Substitutions in a minibinder against a zeta toxin family protein

The target was a zeta toxin family protein from a Geminicoccaceae bacterium, possibly a single domain of it.

Target sequence: MTEALRPVMTVIAGPNGSGKTTLAKKLLGHGWTRGAAYINADEIARDRFGDWNSPQAVVQAAEYADELRTTFLENGENFAYETVFSTQKRIDDLTRAQNAGFFIRFFFVATADPSINIARVIRRVQSGGHDVPKEKIVERYHRSVANLLRALRIADRAYVIDNSADDCDPQMLYRTVSGRIRRRYGDELPNWSNAAFSVLPRDDAAPGALSPGSGPS

Starting binder sequence: MFTKKELKKIIRKSKGLAKFFARRYEDPSIRVTYTIALDRKNRKVIVRYRLFNAKGEEIQSFDVELEV

A model of the two together, with the target as the first chain:
Amino acid sequence: MTEALRPVMTVIAGPNGSGKTTLAKKLLGHGWTRGAAYINADEIARDRFGDWNSPQAVVQAAEYADELRTTFLENGENFAYETVFSTQKRIDDLTRAQNAGFFIRFFFVATADPSINIARVIRRVQSGGHDVPKEKIVERYHRSVANLLRALRIADRAYVIDNSADDCDPQMLYRTVSGRIRRRYGDELPNWSNAAFSVLPRDDAAPGALSPGSGPS
Amino acid sequence: MFTKKELKKIIRKSKGLAKFFARRYEDPSIRVTYTIALDRKNRKVIVRYRLFNAKGEEIQSFDVELEV
């Protein structure tokens, strides 16, 4: 009888320096977030807090982000967050949200090569941003990309995006519905994205068949 | 340091203010998002509100310091 909308968790995932924050800002302007809280306070901390960039401040911010995410999950409140998505704990967060009844929108943005990410992080540090050791950028790049398939199998909607080119908008590569490939947008997929694409089943909506949207959106 | 009870209160107040700011426009297409920033050292809570029109364009942005 009562039609209750599922709470929405929006995840913006990908290696350091892939453009997650830029994508997140664009997503906040679209209906997909539906008035969600956004859990990433680096911009505010930089603008308003004194010691925002020390190692101690970085650790404390991460702990508060975890506590806020847990609280939103327990409350059934819409929220969005960014993650490198390089650890098992981040995959467990998706499963926890699924078990709590959340509708999961998962955006994954990466580049063709971790050297692009390194260059972008260096540029960001020169402009006052957070530093990440080069070795960690490369390690997390590979772990994050390797985790993509597992996320695609869990998320209700997923969007896989290339952001290799400077001065261009990120390019949608493909999207999935409930772990099935719904649409491919380009002629060739970068190697990093193709591994997951090649093993997922197709969503059998025929060309020209119209499927009314379902779920939050 | 913020306790779990304090975090729940901060979230409730932040969400309530988001609804208040949205109602001022008399336009149901206006959407508000918010970002909570916590400063443990100074026990400050800053919430940044961003308002968007139907086209997804940000039309207003401002910070509020919450009393906890």

Nothing was measured in the laboratory, and all structures and effects on binding were computed.

The first round changed A to G at position 37, in the binder's first strand. All told, the variant was predicted to bind more strongly, and it became the running best. The alanine had rested against target I44 and F49, which glycine scarcely reached. Removing the methyl group may have let the strand settle differently, since binder T35 and I46 picked up contacts with target N40 and R48, respectively, although other contacts were lost.

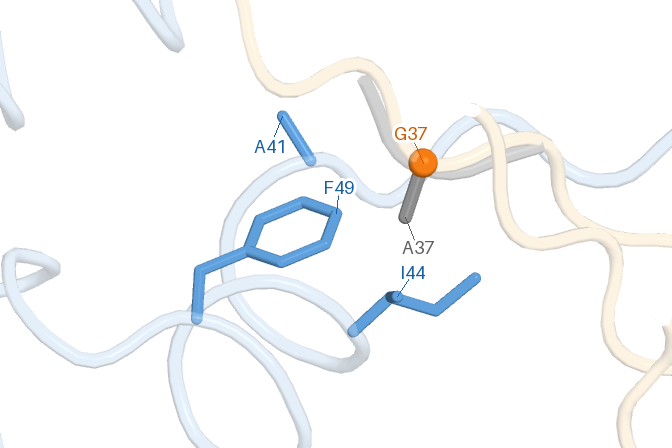
A to G at binder position 37 near target A41, I44 and F49, with the old side chain gray, the new one orange and target residues blue. Only one of the repeated predictions is pictured each time, with dashes for its possible hydrogen bonds; the text counts only contacts that most of the models share.

Round two combined R to N at position 40, I to K at 46, R to K at 48 and F to S at 52. Checked computationally, this looked like a large downgrade, with no reliable placement on the target. Binder R40, in a loop, had paired with target E63 and hydrogen-bonded to Y64. In the second strand, R48 had formed salt bridges with target E43 and D47, while I46 and F52 had covered target I44 and L28, respectively. Losing hydrophobic cover was a plausible cause, but no substitution could be singled out.

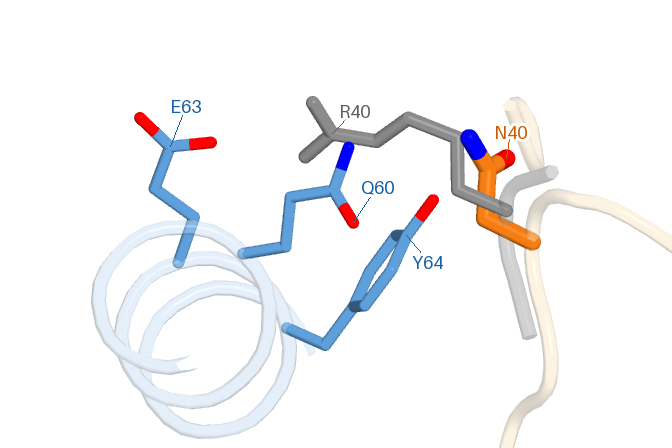
R to N at binder position 40, with target Q60, E63 and Y64.

Round three changed L to G at position 38, in the first strand. Its predicted effect on binding was strongly unfavorable. Leucine had leaned on the ring of target Y64, whereas glycine only grazed it, and binder R40 lost its hydrogen bond to the same tyrosine. Unlike its neighbor at 37, this position appeared to need a side chain.

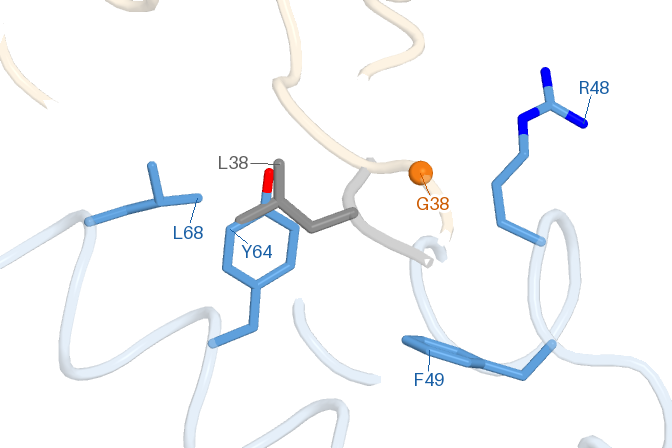
L to G at binder position 38, with target R48, F49, Y64 and L68.

In round four, after L to D at position 7, the modelled affinity was much lower. This helix leucine had only brushed target E67, L68 and T71. Aspartate made closer contact with E67 and T71, but set its negative charge beside that of E67, and the repulsion probably outweighed any gain.

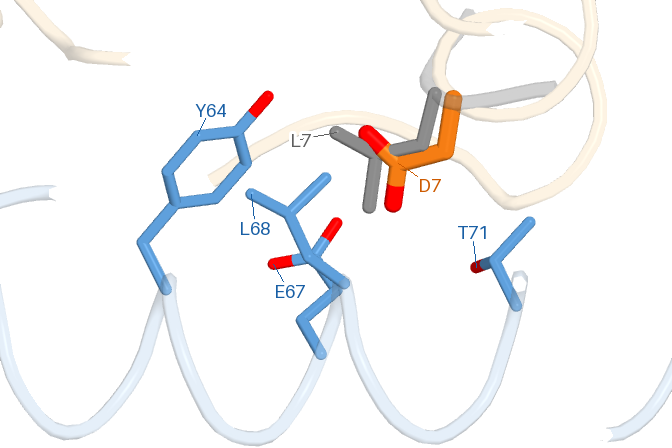
L to D at binder position 7, with target Y64, E67, L68 and T71.

Round five introduced I to Q at position 36. Predicted affinity worsened sharply, and no dependable complex emerged. The isoleucine, in the first strand, had made only light contact with target Y38, I44, L68 and F72. Those largely nonpolar surroundings would presumably offer an amide little in return for the water it shed.

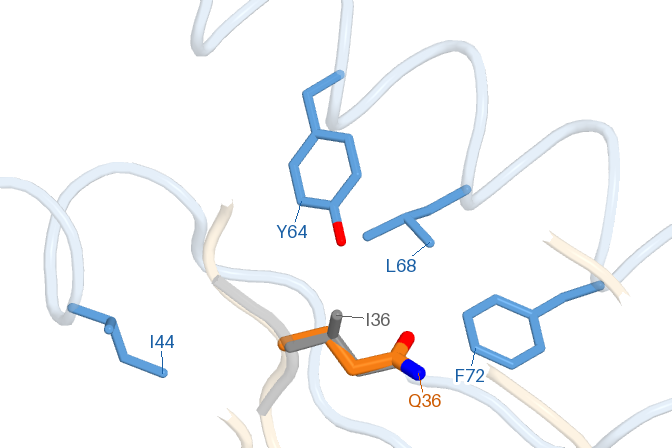
I to Q at binder position 36, with target I44, Y64, L68 and F72.

Round six brought F to Y at position 2, L to I at 38, R to M at 50 and F to L at 52. Together they rendered the binder far less potent in the prediction, leaving its position uncertain. Binder F2 and L38 had both touched target Y64, R50 had paired with target E43, and F52 had lain over target L28 and G29. Methionine could not keep the salt bridge and the other replacements altered shape or polarity, but their effects could not be separated.

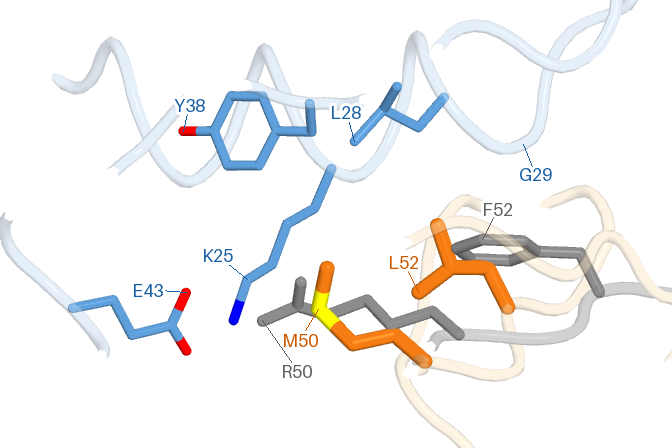
F to L at binder position 52 and R to M at 50, with target K25, L28, G29, Y38 and E43.

Round seven changed R to H at position 31, at the beginning of the first strand. Overall, the variant was expected to bind more strongly, and it replaced the running best. Arginine had touched target G31. Histidine hydrogen-bonded to the backbone of target L28 and nestled against G29, H30 and R34, while binder V32 gained a backbone hydrogen bond with target G35. The compact ring seemed to fit this loop better, perhaps also by removing a positive charge near target R34.

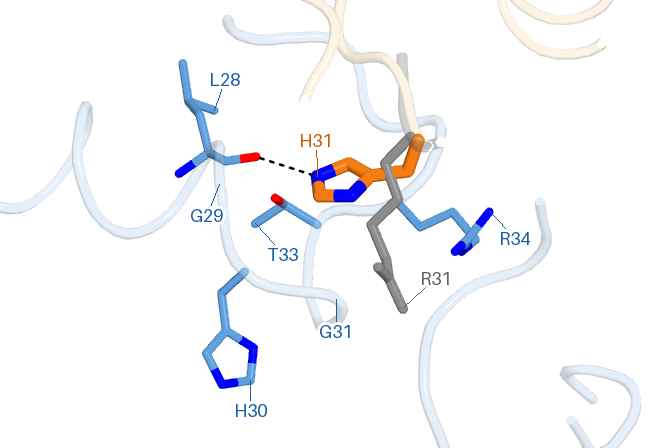
R to H at binder position 31, with target L28, G29, H30, G31, T33 and R34.

Round eight tested K to N at position 15, in the helix. In the computation it looked like a wash, and the running best stood. Lysine had formed a salt bridge with target E77, which the shorter, neutral asparagine hardly reached. That pair apparently contributed little, or was offset by a new contact between binder K8 and target T71.

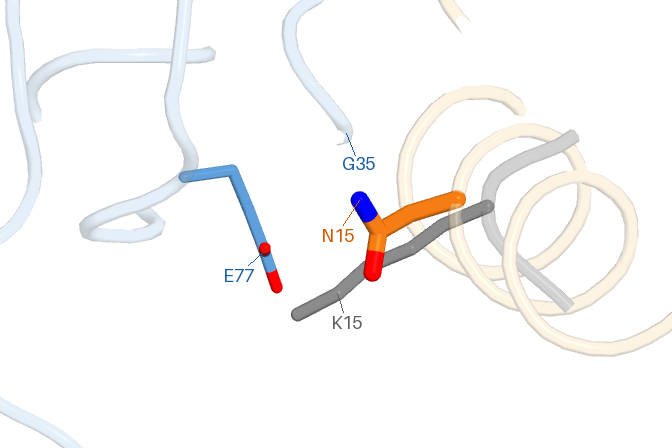
K to N at binder position 15, with target G35 and E77.

Round nine combined I to V at position 11, K to D at 19, I to V at 30 and R to H at 40. The predicted effect was favorable, and all four were carried forward. Valine 11 kept the helix against target T71 and F72, and position 19 had no persistent target contact before or after. Position 30 lost its backbone hydrogen bond to target R34. Histidine 40 gave up the salt bridge with target E63 but lay against Q60 and Y64, and binder Y34 gained contact with target F72. The fit may have become snugger, though no single substitution could be credited.

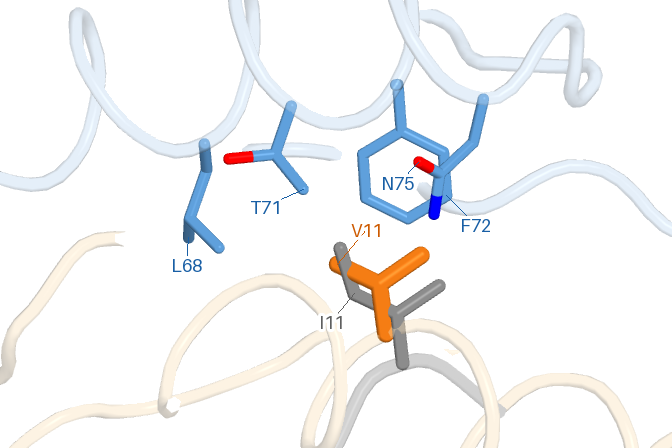
I to V at binder position 11, with target L68, T71, F72 and N75.

In round ten, after V to K at position 11, H to R at 31, T to S at 33 and H to N at 40, the computed affinity was far lower, and the binder could not be placed with confidence. Lysine put a charge where valine had met target T71 and F72, and arginine reversed the gainful substitution of round seven. Serine lacked the methyl of a threonine that had touched target L28 and T33, and asparagine removed the ring beside target Y64. Any of these could have contributed.

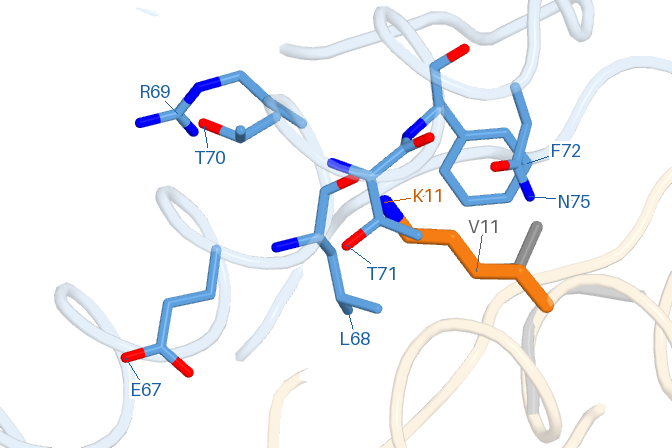
V to K at binder position 11, laid onto the earlier design's pose, with target E67, L68, R69, T70, T71, F72 and N75.

Round eleven introduced T to K at position 35, in the first strand. Modelled affinity worsened greatly. Threonine had hydrogen-bonded to the backbone of target Y38 and touched I44. Lysine traded these for salt bridges with target E43 and D47, and binder H31 lost its hold on target L28 and H30. Since binder R48 already paired with both acids, the extra charge probably added little while disturbing the strand.

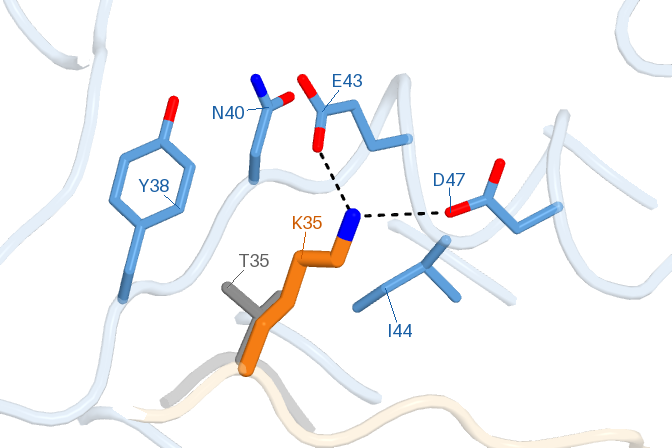
T to K at binder position 35, with target Y38, N40, E43, I44 and D47.

Round twelve changed F to E at position 20, which left the binder about as potent as before in the prediction. Neither residue at this helix position kept any contact with the target, which probably explained the tolerance. The substitution was not retained.

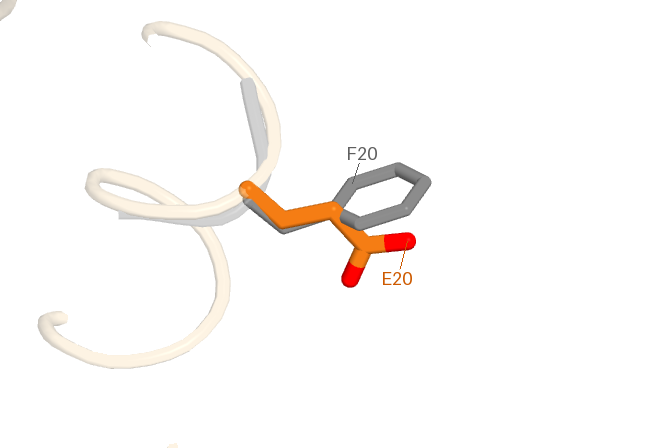
F to E at binder position 20, with no target residue close enough to be drawn.

Round thirteen combined Y to L at position 34, I to A at 36, H to R at 40 and R to N at 48. On balance, the variant was predicted to bind far more weakly, and it found no trustworthy arrangement on the target. Binder Y34 had covered target A36, A37 and F72, and binder I36 had met target L68 and F72, so shrinking both plausibly hollowed out this patch. However, asparagine also removed the charge facing target E43 and D47, and arginine replaced the ring beside target Y64, so the cause remained unresolved.

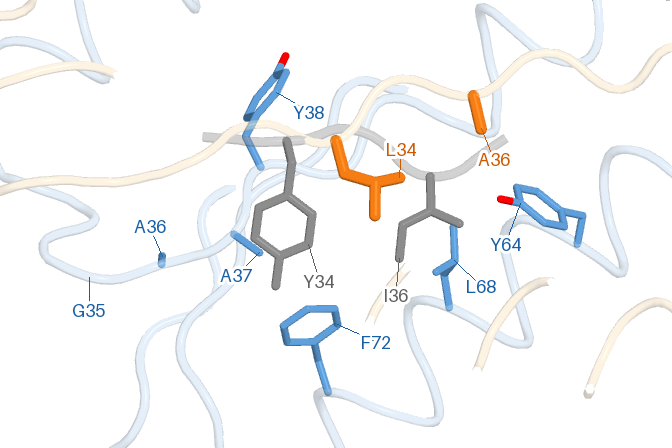
Y to L at binder position 34 and I to A at 36, with target G35, A36, A37, Y38, Y64, L68 and F72.

Round fourteen made the substitutions V to D at position 32, Y to W at 34, R to F at 48 and F to M at 52. In silico, the set looked like a severe downgrade. Aspartate kept the backbone bond with target G35, and tryptophan kept most of the tyrosine's contacts but lost its backbone bond with target A36. Phenylalanine 48 abandoned the salt bridges with target E43 and D47 to lie against target R46, R48 and F49, while methionine touched target L28 but no longer G29. The lost bridges were one possible cause among several.

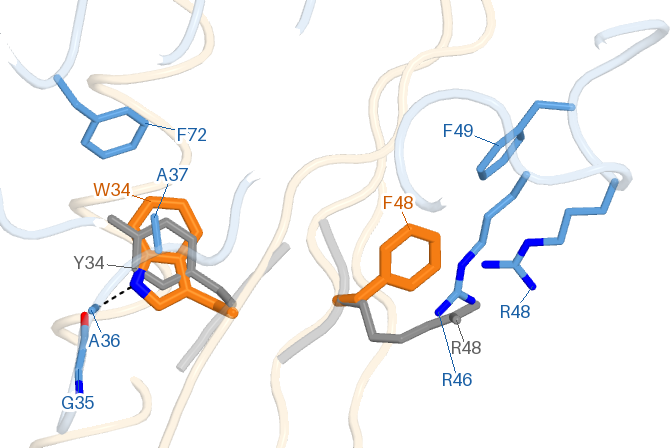
Y to W at binder position 34 and R to F at 48, with target G35, A36, A37, R46, R48, F49 and F72.

Round fifteen combined H to N at position 31, V to T at 32, G to P at 37 and L to S at 38. The computed effect was strongly unfavorable. Asparagine only skimmed the target loop that histidine had gripped, although threonine preserved the backbone bond with target G35. Serine kept contact with target Y64 but not L68. Proline, which lacks a backbone amide hydrogen, may have distorted the strand, as binder T35 lost its bond to target Y38, but its effect was not isolated.

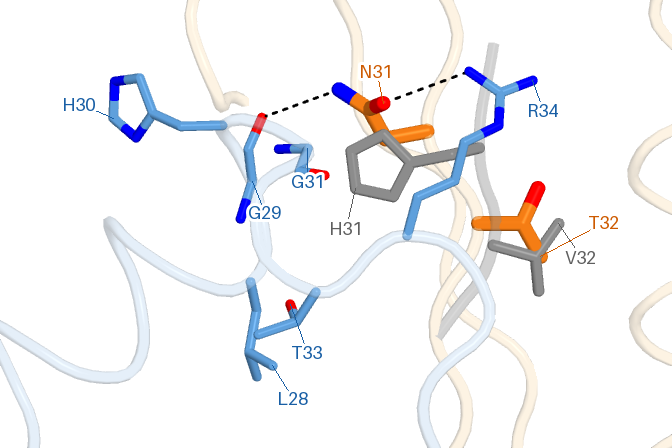
H to N at binder position 31 and V to T at 32, with target L28, G29, H30, G31, T33 and R34.

The best design overall came from round nine and carried V11, D19, V30, H31, G37 and H40. It was predicted to bind far better than the start, with a confidently modelled interface.

Final binder sequence: MFTKKELKKIVRKSKGLADFFARRYEDPSVHVTYTIGLDHKNRKVIVRYRLFNAKGEEIQSFDVELEV

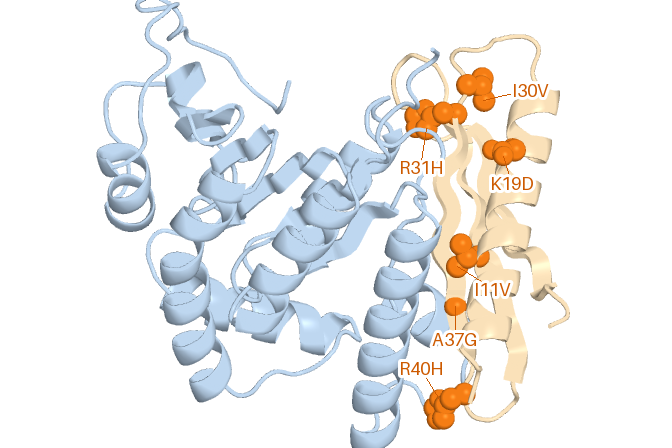
The whole final complex, with the target pale blue, the binder pale orange and side chains that differ from the start as orange spheres.

Taken together, the predictions favored a binder whose first strand paired, through the backbone of V32 and Y34, with target G35, A36 and Y38. Along that strand they favored histidine at 31 against the target loop around H30, threonine at 35, glycine at 37, and hydrophobic side chains at 36 and 38 facing target Y64, L68 and F72. Binder Y34, V11, H40, I46 and F52 added packing, and the arginines at 48 and 50 met the acidic patch of target E43 and D47, although these were varied only in combinations. Positions 15 and 20 tolerated the replacements tried. The predictions argued against an acid at 7 beside target E67, a polar amide at 36, loss of the side chain at 38, and a lysine at 35 that bought salt bridges at the expense of the strand's fit.